# Varying a nanobody against a cupin

The nanobody covers a stretch of β-strands and adjoining loops on its target, a cupin. This surface offers exposed backbone for hydrogen bonding, patches of aromatic and aliphatic side chains, and positive charges from lysine and arginine.

Target sequence: MEITIKQLDEKEFHKLGIKNWPIWEKEISKFSWNYENEEQCYFIEGDATVLAKGNIYKIKKGDFVIFPKGLSTRWVILEPVKKHYKM

Starting nanobody: EVKLVESGGGLVQPGGSLRLSCAASGGVSSDDDGGWYRQTPGKQRDLVADISSDGDTAYGDSVKGRFTISRDNTKNTVYLQMNSLKPEDTAVYYCARTRIAPSPWEPPDADYWGQGTQVTVSS

Residues are numbered sequentially along each chain, without an antibody numbering scheme. All structures here are computed models, and the effects on binding are predicted from their interfaces rather than measured.

At the start, the binder's CDR3 loop lies along the target from Lys26 to Trp33, while CDR2 and nearby framework residues cover the target from Thr49 to Lys58. Binder Asp33 and Asp50 form salt bridges with target Arg74. Each design below mutates the parent, meaning the best nanobody so far, and is compared with it.

1. D50G+P108V is a far poorer predicted binder than the parent. Binder Asp50 pairs with target Arg74 and rests against target Leu51, while Pro108 in CDR3 lies on target Ser29. The variant cannot be placed reliably on the target. Losing the charge or loosening the loop could each be responsible.

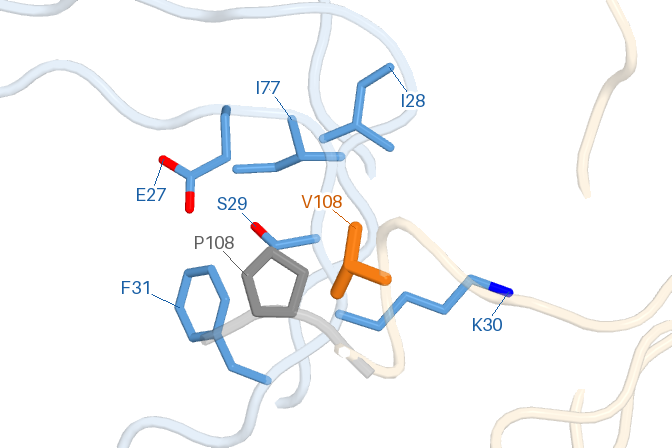
P108V laid onto the parent's pose near target Glu27, Ser29 and Phe31, with the old side chain in gray, the new one in orange and the target in blue. Dashes in these pictures mark polar contacts in a single prediction; only those that persist from model to model count as bonds in the text.

2. P102S leaves predicted binding about the same, and the parent stays. Proline and serine alike only graze target Ser32 from this CDR3 position, so the proline ring appears dispensable.

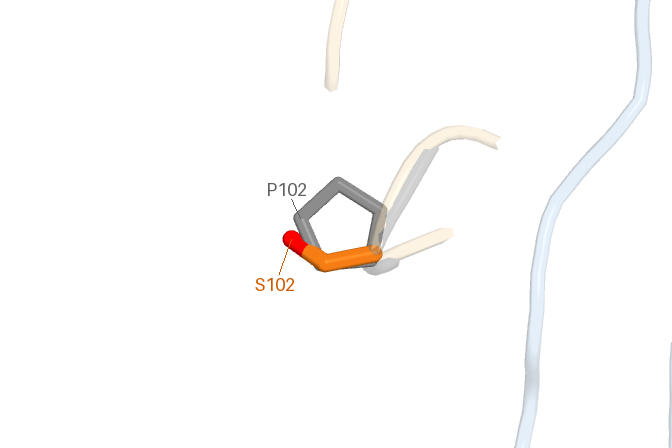
P102S, with no target residue near enough to be drawn.

3. S52D+A101Q gives a much poorer predicted binder. In CDR3, Gln101 keeps alanine's backbone hydrogen bonds to target Lys30 and Ser32 and adds packing against that lysine. CDR2 position 52 stays at the fringe of target Arg74, and binder Tyr37 gains contact with target Val76. These contacts do not explain the drop.

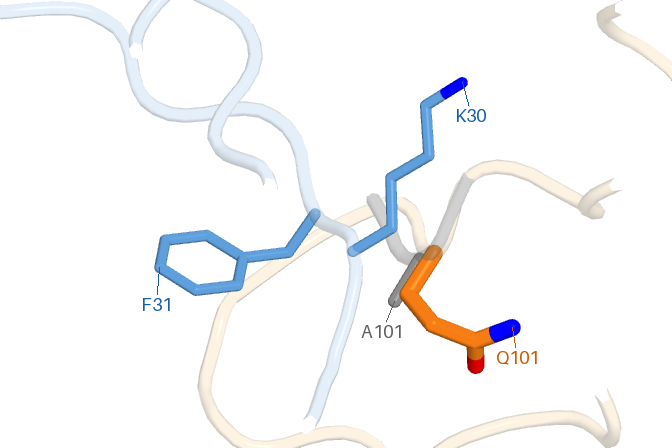
A101Q beside target Lys30 and Phe31.

4. With W105I, the nanobody is a far poorer predicted binder. Trp105 in CDR3 lies against target Trp33, and with isoleucine there the model finds no dependable binding position. A small branched side chain probably cannot replace the broad contact between aromatic rings.

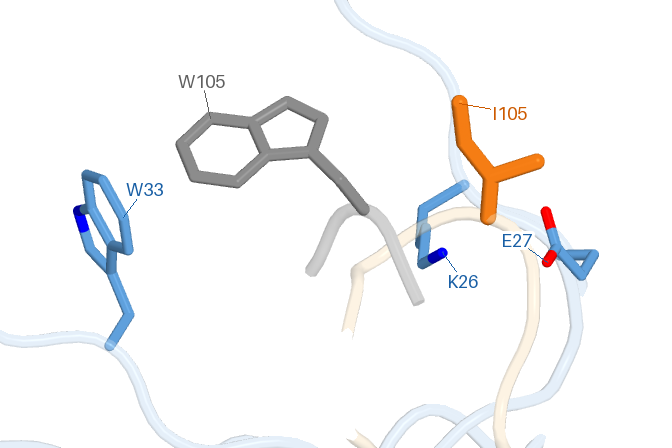
W105I laid onto the parent's pose, with target Lys26, Glu27 and Trp33.

5. Y59W makes a poorer predicted binder. This CDR2 residue bonds to the backbone of target Gly54 and Ile56 through its own backbone, and tryptophan does the same. The larger ring may fit less comfortably, though the contacts show no cause.

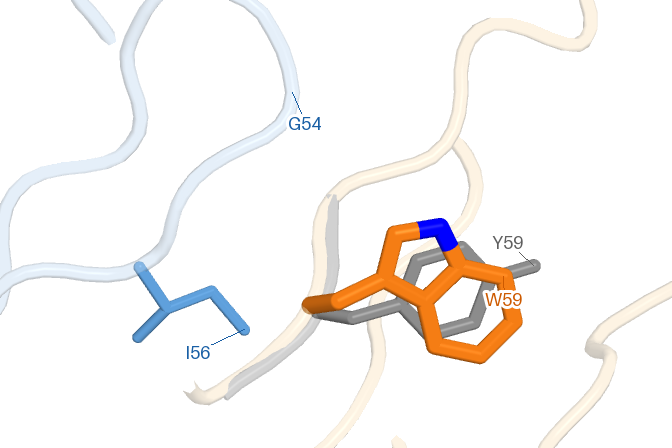
Y59W next to target Gly54 and Ile56.

6. A58I+P104V is a much poorer predicted binder. Ala58 in CDR2 nestles among target Leu51, Gly54, Asn55 and Ile56. Pro104 in CDR3 sits against target Phe31 and Trp33, with its backbone bonded to target Lys26. The variant's placement is too uncertain to read new contacts. Crowding at 58 and losing proline's fit against the aromatic rings are both plausible causes.

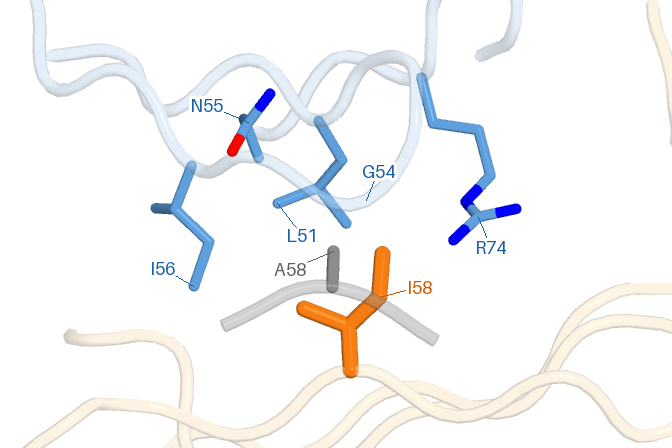
A58I among target Leu51, Gly54, Asn55 and Ile56.

7. D33Y+P104I yields a far poorer predicted binder. In CDR1, Tyr33 touches target Arg74 but cannot form aspartate's salt bridge, and in CDR3, Ile104 keeps none of proline's contacts. Binder Ala101 also loses its backbone bonds to target Lys30 and Ser32, and binder Ala58 leaves target Leu51. The disruption spreads across the interface, and either mutation could set it off.

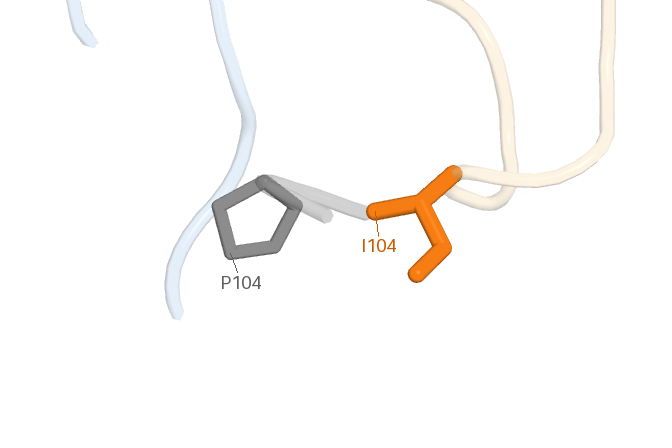
P104I with the parent laid onto the new pose and no target residue close enough to draw.

8. D56I+P102G produces a much poorer predicted binder, with no reliable placement on the target. In the parent, binder Asp56 only brushes target Arg74, as binder Pro102 does target Ser32. Such light contacts explain little. Removing an acid near the arginine may matter, or glycine may make CDR3 too flexible.

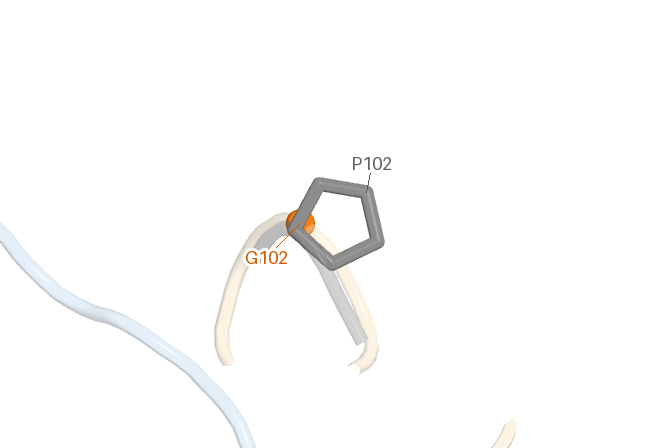
P102G, with no target residue within drawing distance.

9. S103L+A110P is a better predicted binder and becomes the parent. Like the serine before it, binder Leu103 only skims target Phe31 and Ser32, and position 110 makes no lasting target contact before or after. The benefit may come from the shape of CDR3, which proline could stiffen, but this design does not separate the two mutations.

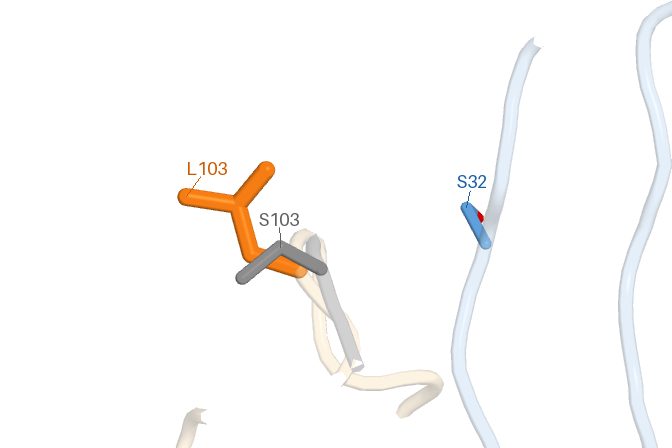
S103L near target Ser32.

10. D50N+Y59F gives a far poorer predicted binder, and the model cannot settle on how it sits. Asparagine is close in size to binder Asp50 but lacks the charge that pairs with target Arg74. Phenylalanine removes only a hydroxyl from binder Tyr59, which meets target Gly54 and Ile56 through its backbone. Chemically, the lost charge is the likelier cause.

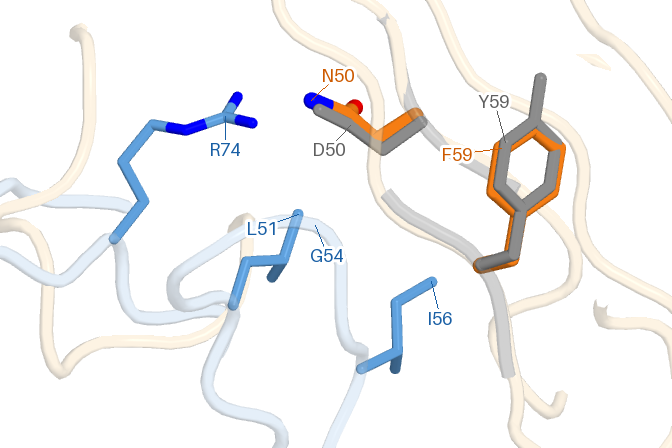
D50N+Y59F laid onto the parent's pose, with target Leu51, Gly54, Ile56 and Arg74.

11. L103S+D109G makes a better predicted binder and is carried forward, restoring Ser103 while keeping Pro110. Binder position 103 still only skims target Phe31 and Ser32, and neither residue at 109 holds on to the target. Elsewhere, framework Tyr37 gains a hydrogen bond to target Lys30 and contact with target Val76. Glycine next to proline may let CDR3 turn in a way that brings the framework closer.

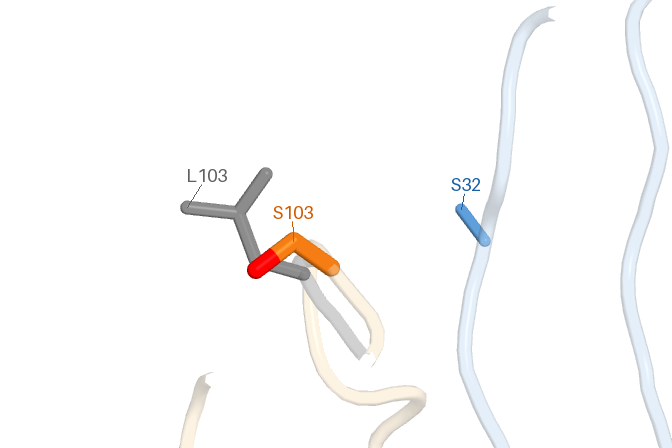
L103S near target Ser32.

12. T98D is a poorer predicted binder. Thr98 in CDR3 touches target Lys30 and hydrogen bonds to it, and aspartate turns that bond into a salt bridge. However, binder Tyr37 loses its bond to the same lysine, and binder Ala58 shifts from target Leu51 to Asn55. The new charge pair may not repay the cost of shedding water and displacing an existing partner.

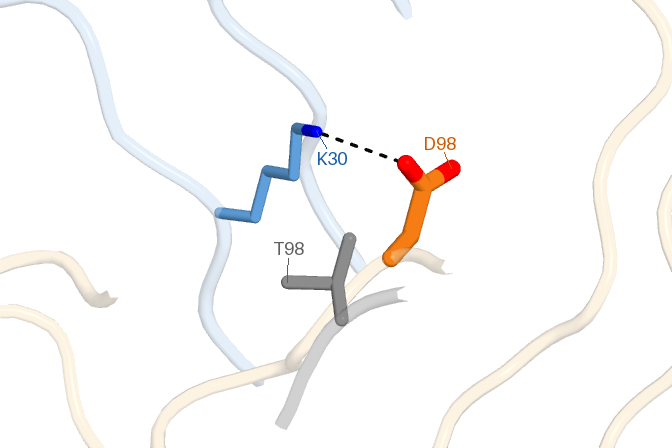
T98D beside target Lys30.

13. S52D+I100E results in a poorer predicted binder. Ile100 in CDR3 lies against target Lys30, Phe31 and Ser32. Glutamate still touches the lysine and phenylalanine, hydrogen bonds to the serine and adds a salt bridge to target Arg74, which binder position 52 still hardly reaches. Despite the added bonds, two more acids may oversupply a site already served by binder Asp33 and Asp50.

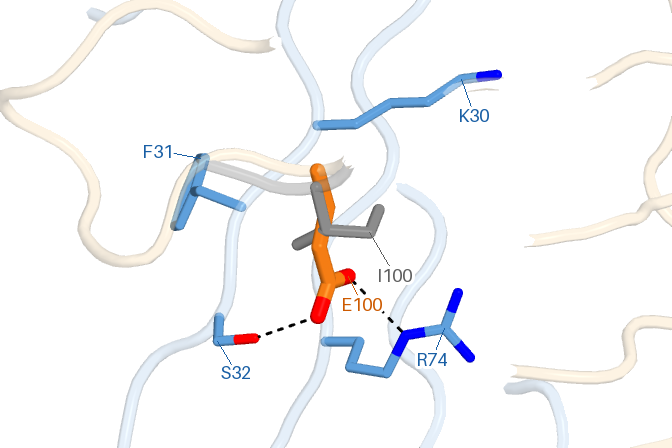
I100E with target Lys30, Phe31, Ser32 and Arg74.

14. D111M gives a better predicted binder, which becomes the parent. Asp111 in CDR3 forms a salt bridge with target Lys30, whereas methionine lies against target Leu78. The lysine now pairs with binder Asp33 and Asp50. Binder Tyr37 loses its contacts with target Lys30 and Val76, and binder Ala58 loses target Ile56. The mutation probably pays because it adds hydrophobic contact while the lysine finds other acidic partners.

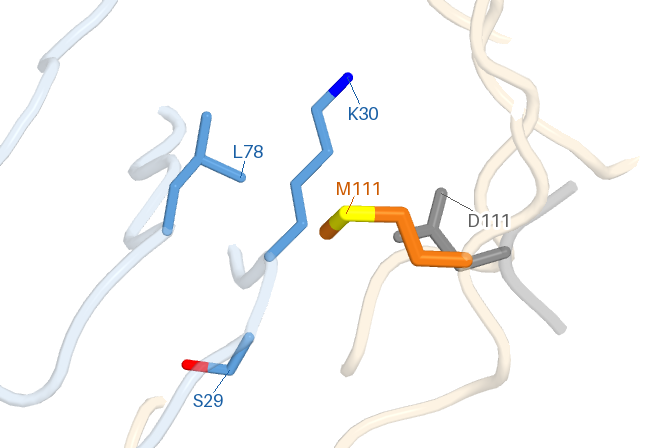
D111M with target Ser29, Lys30 and Leu78.

15. With A58L, the design is a poorer predicted binder. Leucine keeps alanine's contacts with target Leu51 and Gly54 and trades target Asn55 for Ile56. Binder Arg45 gains a backbone hydrogen bond to target Lys58, but binder Ser52 and Asp56, which engage target Arg74 in this parent, both let go. The added bulk seems to nudge CDR2 away from the arginine.

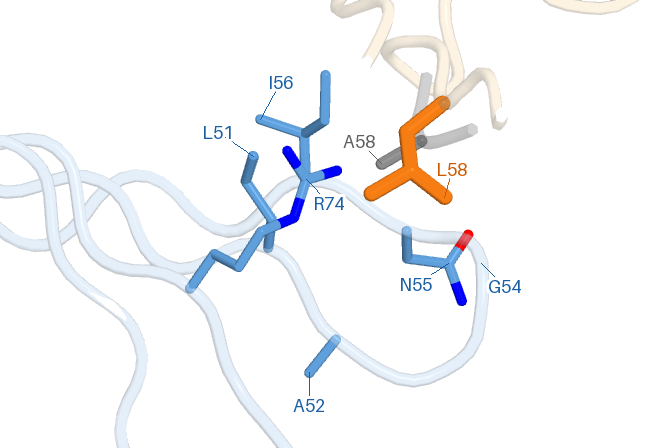
A58L with target Leu51, Gly54, Asn55, Ile56 and Arg74.

16. T98Y+P102G makes a poorer predicted binder. Both CDR3 positions keep their contacts in this parent, 98 against target Lys30 and 102 through a backbone hydrogen bond to target Ser32. The losses are in the framework, where Leu47 leaves target Thr49 and Trp113 leaves target Leu78. Either the large ring or a looser loop could shift how the nanobody sits.

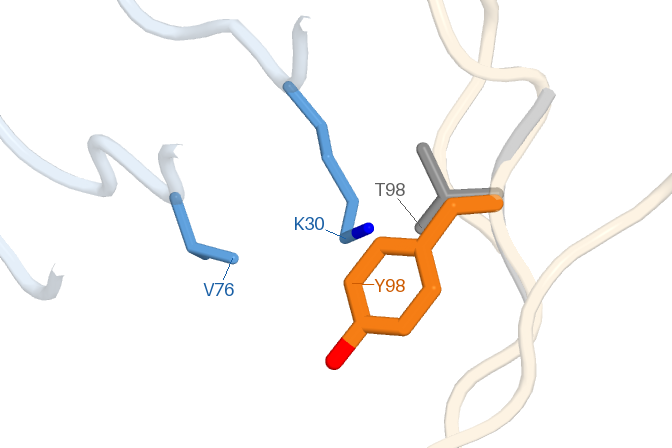
T98Y near target Lys30 and Val76.

17. Y59F+I100Y is a poorer predicted binder. Binder Phe59 preserves the backbone bonds to target Gly54 and Ile56, while Tyr100 exchanges isoleucine's contact with target Ser32 for target Val76. Target Lys30 gains contacts with binder Gly109 and Met111 but loses its salt bridge to binder Asp33, and binder Tyr37 leaves target Leu78. A ring at 100 may crowd the charged cluster.

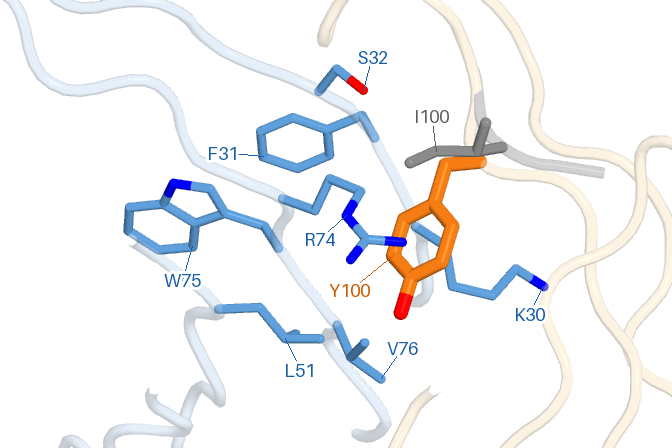
I100Y among target Lys30, Phe31, Ser32, Arg74 and Val76.

18. T57S+A101F yields a poorer predicted binder. CDR2 position 57 scarcely meets target Gly54 with either side chain. In CDR3, Phe101 keeps the backbone bond to target Ser32 but loses the one to target Lys30, along with alanine's contact with target Phe31. Binder Pro102 also loses its bond to the serine. The bulky ring probably pries the loop off the target strand, although it is not tested alone.

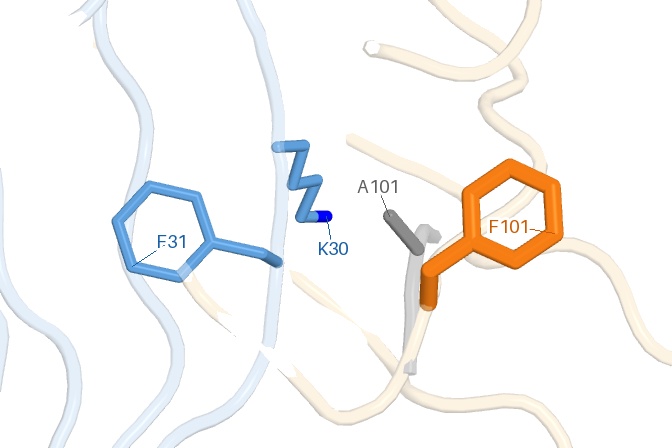
A101F beside target Lys30 and Phe31.

19. Y59F is about as good a predicted binder as the parent, which stays in place. The backbone bonds to target Gly54 and Ile56 persist, so the hydroxyl seems unnecessary. Although the parents differ, this points to D50N and I100Y as the likely causes of the declines in designs 10 and 17.

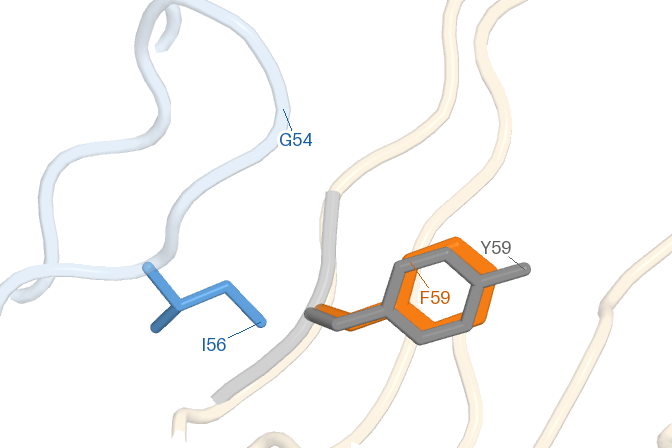
Y59F next to target Gly54 and Ile56.

The best overall is design 14. It differs from the start by D109G+A110P+D111M and is a far better predicted binder, with a confidently modelled interface.

Final nanobody: EVKLVESGGGLVQPGGSLRLSCAASGGVSSDDDGGWYRQTPGKQRDLVADISSDGDTAYGDSVKGRFTISRDNTKNTVYLQMNSLKPEDTAVYYCARTRIAPSPWEPPGPMYWGQGTQVTVSS

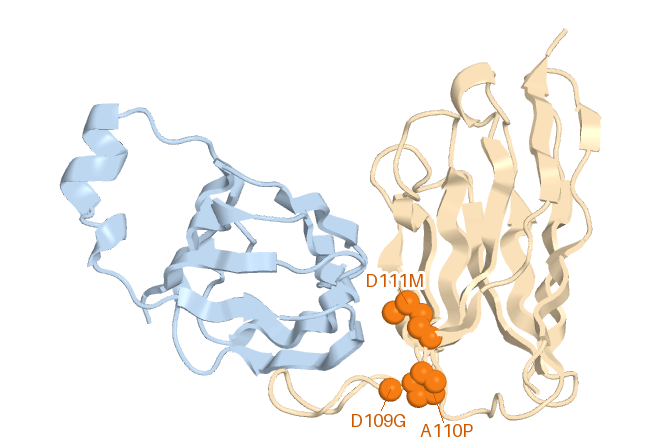
The whole final complex, with the target in pale blue, the binder in pale orange and the side chains that differ from the start as orange spheres.

Against this target, the predictions favor acids at binder positions 33 and 50 to meet target Lys30 and Arg74, supported by binder Asp56. They favor binder Pro104 and Trp105 against the target's aromatic patch of Phe31 and Trp33. Backbone hydrogen bonds from binder positions 59 and 101 hold the two loops in place, with tyrosine or phenylalanine suiting 59, alanine at 58 and 101, threonine at 98 and isoleucine at 100. Several of these preferences rest on paired mutations and are less certain for it.

At the end of CDR3, the predictions favor Gly109 and Pro110, which probably shape the loop, followed by a hydrophobic Met111 that joins binder Tyr37 and Trp113 around target Leu78. They disfavor extra bulk at binder positions 58, 59, 100 and 101, and replacing Trp105 with a smaller aliphatic residue. They also disfavor adding acids simply because a positive charge is near, since the designs with new salt bridges from binder positions 98 and 100 are both poorer predicted binders.